Client: Which surface of the target does this nanobody cover?

Consultant: A helical face of bacterial small ribosomal subunit protein bS20, with many basic and polar side chains and some hydrophobic ones. Every structure and outcome here reflects a computed view of the interface, not a measurement.

Client: The target sequence is: MPHHKAYKKSMRKDARARQENRAYRSQMRSIVRKVRESRTQAEGQEVLRQAVSILDHLASKGVIHRNNASNHKSKLSQYVAKLPA

The starting nanobody is: EVQLVESGGGLVQPGGSLRLSCAASGFTFVIFNDAWFRQAPGKEREGVSGINSDGDITYYADSVKGRFTISSDNAKNTVYLQMNSLRPEDTAVYYCARTGLGKIFPFDSDGYAYWGKGTLVTVSS

Numbering runs sequentially along each chain, with no antibody scheme. Binder S53, in CDR2, grazes target S30 and K34. Is predicted binding stronger or weaker with S53->R?

Consultant: Weaker. The variant has no reliable pose. A long, positive arginine may be unwelcome beside target K34.

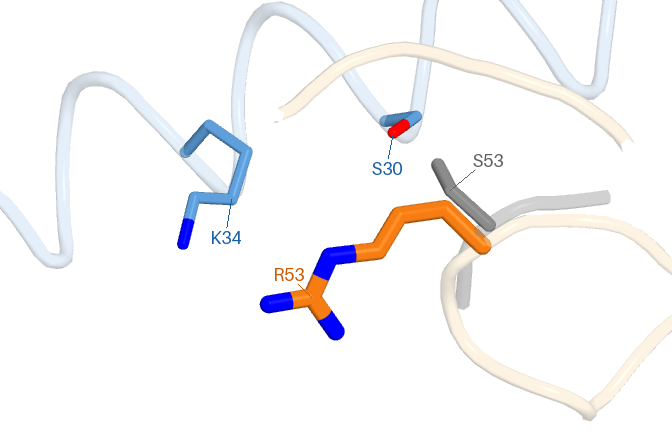
S53->R near target S30 and K34, with the old side chain gray, the new one orange and target residues blue. Only one of the repeated predictions is pictured each time, with dashes for its possible hydrogen bonds; the text counts only contacts that most of the models share.

Client: Binder F107, in CDR3, rests against target Q19. F107->D would impair recognition: true?

Consultant: Not true; predicted recognition improves, making this the running best. D107 packs against target R16 and forms a salt bridge with it, a plausible source of the gain. The pose also shifts: binder T28, V30 and I31 gain contacts with target Q50, V47 and Q27, respectively, while binder F29, N52 and D54 lose ones with target Q50, S26 and K34.

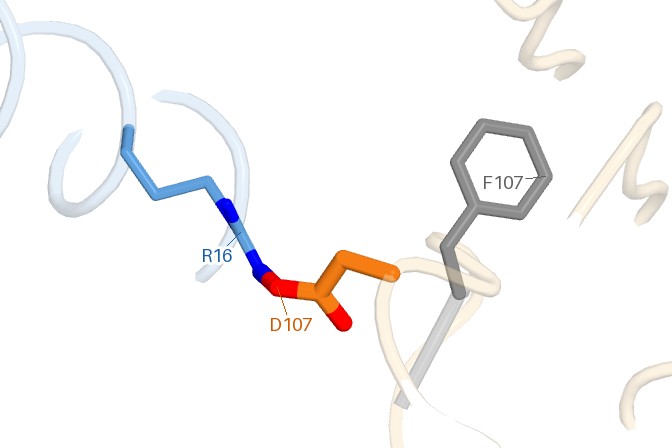
F107->D near target R16, with the old binder laid onto the new pose.

Client: Binder P106, in CDR3, now has no steady contact. Does P106->F improve, impair or maintain binding?

Consultant: It is predicted to maintain it, so the running best stands. The ring only brushes target Q19, and binder I104 gains packing against target E20, apparently too little to matter.

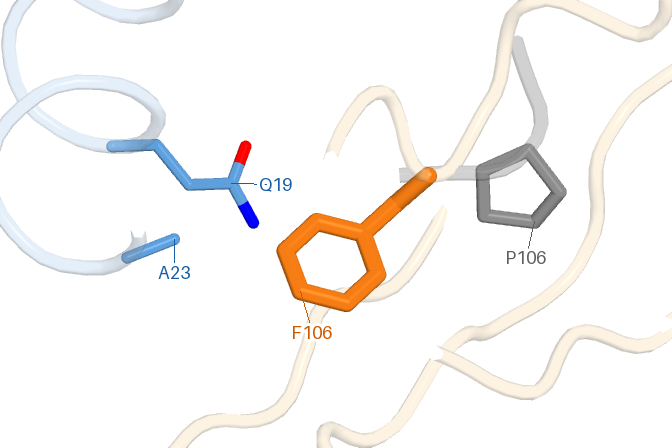
P106->F near target Q19 and A23.

Client: Binder V30, in CDR1, lies against target K34 and V47, with a backbone hydrogen bond to Q50. Should I prioritize V30->E?

Consultant: No; predicted binding falls. Glutamate keeps the backbone bond but loses the packing, and binder T28 loses its bond to target Q50. Despite new contacts elsewhere, a charged group seems a poor replacement for valine's nonpolar surface.

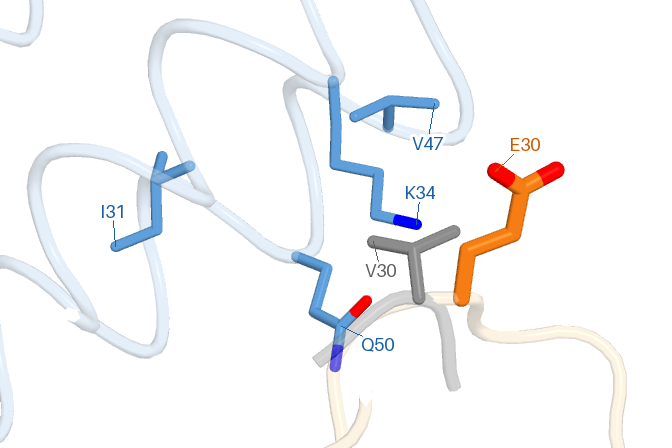
V30->E near target I31, K34, V47 and Q50.

Client: Binder T28, in CDR1, has a backbone hydrogen bond to target Q50. Does T28->K improve affinity?

Consultant: No, modelled affinity is steady, and threonine stays. Lysine preserves the bond, which presumably does not require threonine's side chain.

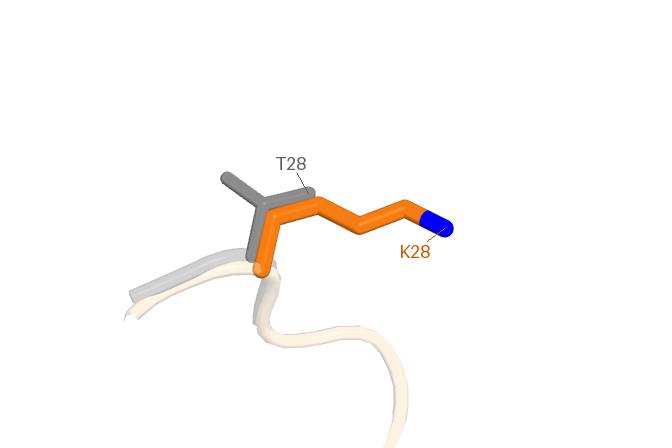
T28->K, with no target residue close enough to draw.

Client: Binder N52, in CDR2, lightly touches target S26. Stronger or weaker with N52->Y?

Consultant: Much weaker in the prediction, with no dependable pose. There may be too little room for a ring against the helix.

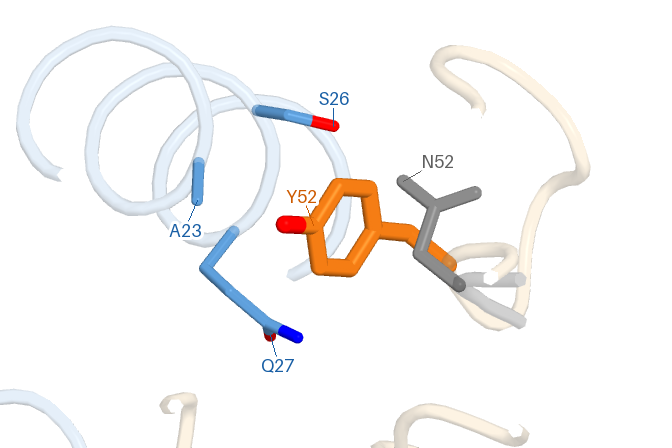
N52->Y near target A23, S26 and Q27.

Client: Binder D56, in CDR2, also skims target S26. Is it true that D56->S would impair recognition?

Consultant: True, predicted recognition suffers. Serine skims the same residue, so the contacts don't explain it. Losing negative charge near a basic surface might.

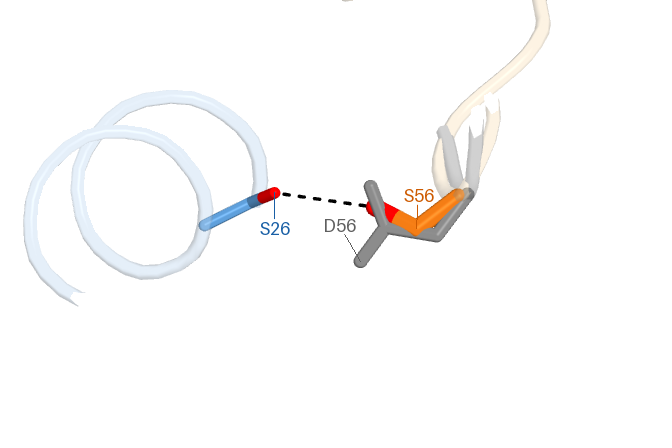
D56->S near target S26, with the old binder laid onto the new pose.

Client: Back to binder V30, against target K34 and V47 and bonded to Q50. What is your estimate for V30->H?

Consultant: It is expected to impair binding. Histidine retains target V47 but loses K34, and the backbone bonds from binder positions 28 and 30 to target Q50 both disappear. Compact valine probably fits better than either larger, more polar replacement.

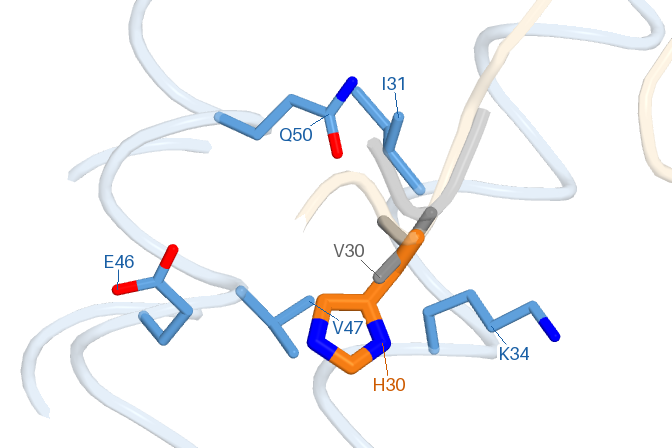
V30->H near target I31, K34, E46, V47 and Q50.

Client: Given binder D56's faint contact with target S26, does D56->Y deserve priority?

Consultant: No; computed binding falls. The pose shifts and tyrosine finds no lasting contact. Bulk apparently cannot make up for losing aspartate.

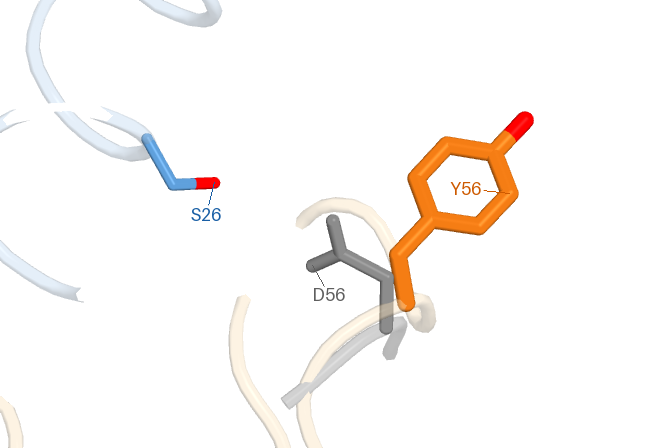
D56->Y near target S26.

Client: Binder G102, in CDR3, just reaches target Y24 and Q27. Does G102->Y raise affinity?

Consultant: No, predicted affinity holds level, so glycine stays. Tyrosine hydrogen-bonds to target S53 and leans on H57, while binder D56 gains a hydrogen bond to target S26. The cost of accommodating the ring may offset these additions.

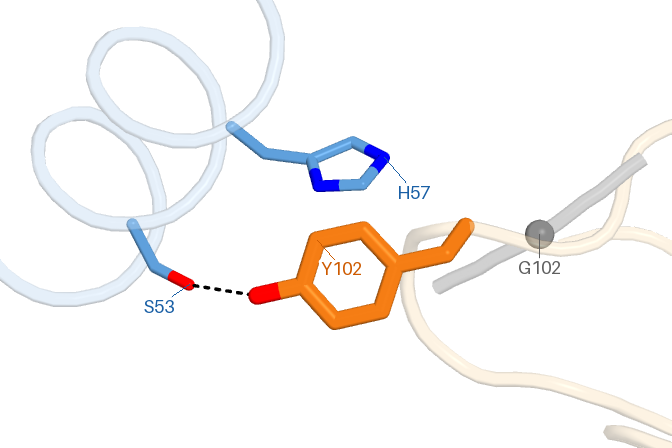
G102->Y near target S53 and H57.

Client: Binder F105, in CDR3, lies across target Q19 and E20. Stronger or weaker with F105->Y?

Consultant: Neither; predicted binding is about equal, and phenylalanine stays. Tyrosine keeps both contacts and adds target R16, which suggests that the shared ring does the useful work.

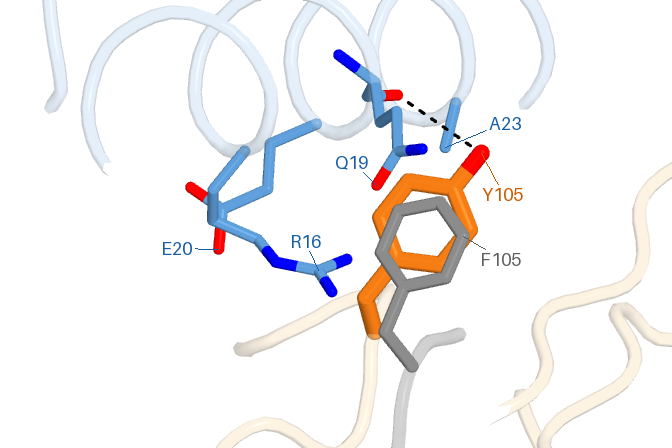
F105->Y near target R16, Q19, E20 and A23.

Client: Binder T28 still has its backbone bond to target Q50. T28->L would impair recognition: true?

Consultant: True, as modelled. Leucine holds no steady contact, although binder F29 and I31 pick up target Q50. Since lysine kept the bond, leucine may be rearranging the loop unfavorably.

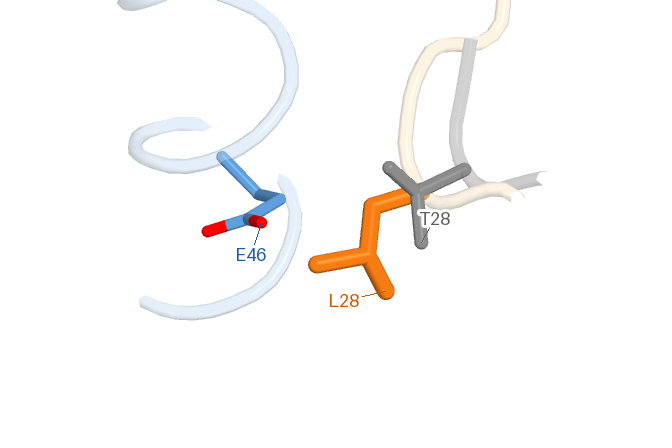
T28->L near target E46.

Client: Binder D54, in CDR2, hydrogen-bonds to target S30 and forms a salt bridge with R33. Does D54->Y improve, impair or maintain binding?

Consultant: It is predicted to impair it severely, and no credible pose emerges. Tyrosine probably sacrifices the charge pairing while crowding a site suited to a short acid.

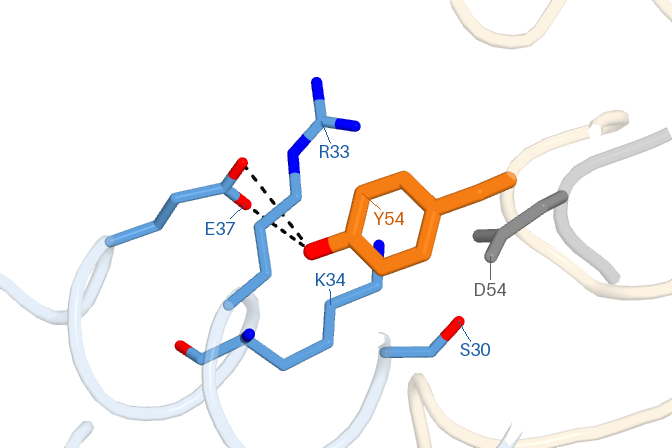
D54->Y near target S30, R33, K34 and E37.

Client: Binder I31, in CDR1, nestles against target Q27, S30, I31, K34 and I54. Should I prioritize I31->V?

Consultant: Yes; predicted binding rises greatly, and this becomes the running best, with D107 retained. Valine, one carbon smaller, keeps target S30, I31 and I54. Binder L101 gains packing against target S53, though binder D107 now sits near the like-charged target E20. The smaller side chain may let the loops seat better, but the contacts alone don't explain so large a gain.

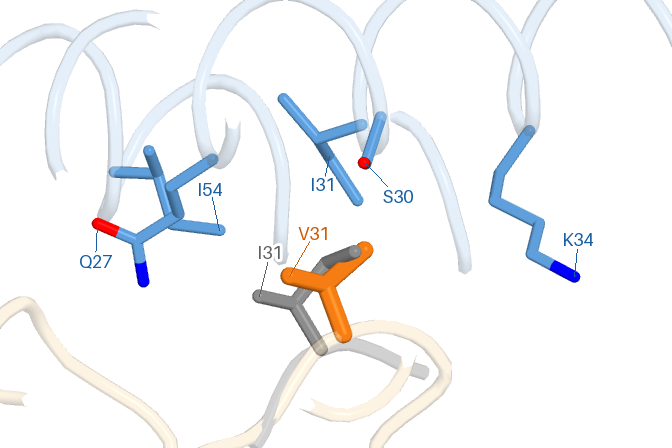
Binder I31->V near target Q27, S30, I31, K34 and I54.

Client: Binder Y59, in CDR2, now grazes target R16. Does Y59->S improve affinity?

Consultant: No, expected affinity is steady, so tyrosine stays. Serine brushes target Q19, while binder V31 and K103 gain packing against target Q27 and E20, respectively. The ring seems dispensable.

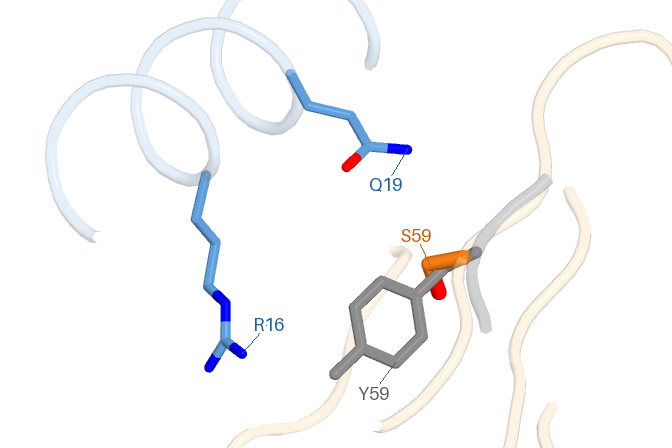
Y59->S near target R16 and Q19.

Client: Binder I104, in CDR3, sits against target A23. Stronger or weaker with I104->V?

Consultant: Neither, by prediction, and isoleucine stays. Valine only just reaches target A23, while binder N52 regains its hydrogen bond to target S26, perhaps compensating.

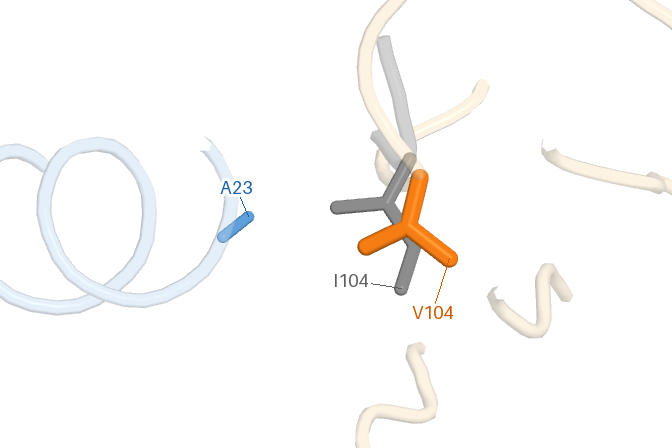
I104->V near target A23.

Client: In the running best, binder G102 skims target Y24, Q27 and H57. Would G102->V impair recognition?

Consultant: Yes, predicted recognition worsens. Valine presses against target Y24 and Q27, but binder L101 loses target S53 and I54. That loss seems to outweigh binder D107 moving clear of target E20. Since tyrosine was tolerated, branching next to the backbone is a likelier problem than size.

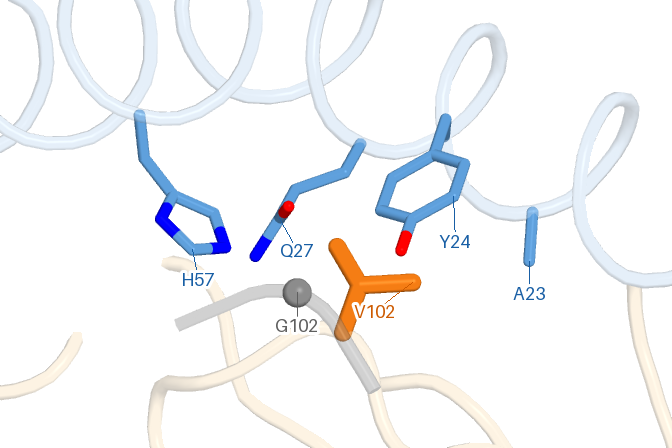
G102->V near target A23, Y24, Q27 and H57.

Client: Binder D56 still only brushes target S26. What is your estimate for D56->Q?

Consultant: It is expected to impair binding. Glutamine makes no stable contact. Serine, tyrosine and glutamine all remove the charge and all fare worse, which suggests longer-range attraction to the basic target.

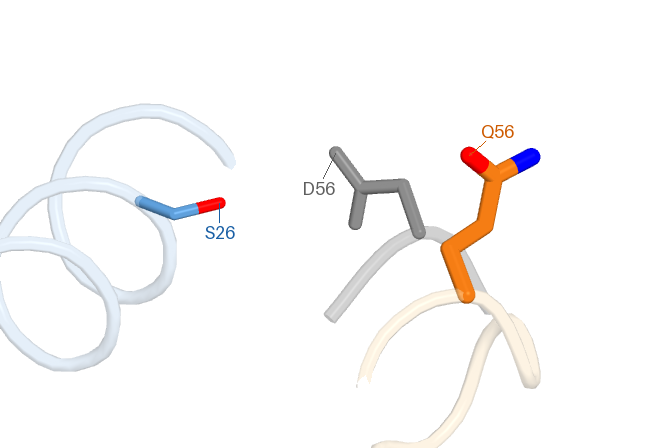
D56->Q near target S26.

Client: Which design is best overall?

Consultant: The one carrying F107->D and I31->V. Its predicted binding is far better than the starting design's, with moderate confidence in the interface. Its sequence is: EVQLVESGGGLVQPGGSLRLSCAASGFTFVVFNDAWFRQAPGKEREGVSGINSDGDITYYADSVKGRFTISSDNAKNTVYLQMNSLRPEDTAVYYCARTGLGKIFPDDSDGYAYWGKGTLVTVSS

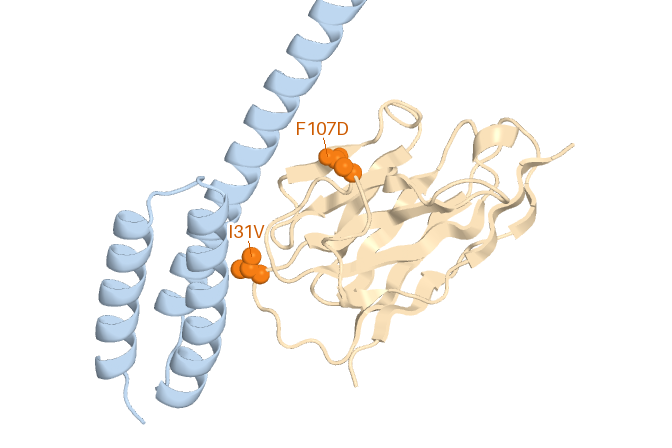
The whole final complex, with the target pale blue, the binder pale orange and the side chains from F107->D and I31->V as orange spheres.

Client: What does this target want from a binder?

Consultant: The predictions favor compact nonpolar side chains on the hydrophobic patch: binder V30 against target V47 and K34, and binder V31 against target S30, I31 and I54. Beside them, binder L101 covers target S53, I54 and H57, and backbone bonds link binder T28 and V30 to target Q50.

They also favor aspartates facing the basic helix: binder D54 with target R33, binder D107 with target R16, and binder D56 despite its slight contact. Binder I57 and I104 against target A23, and an aromatic ring at binder 105 over target Q19 and E20, complete the interface.

On the binder, they disfavor tyrosine at 52 or 54 most strongly, and also arginine at 53, neutral replacements at 56, larger polar residues at 30, leucine at 28 and valine at 102. Extra contacts alone do not reliably improve predicted binding; fit and charge appear to matter more.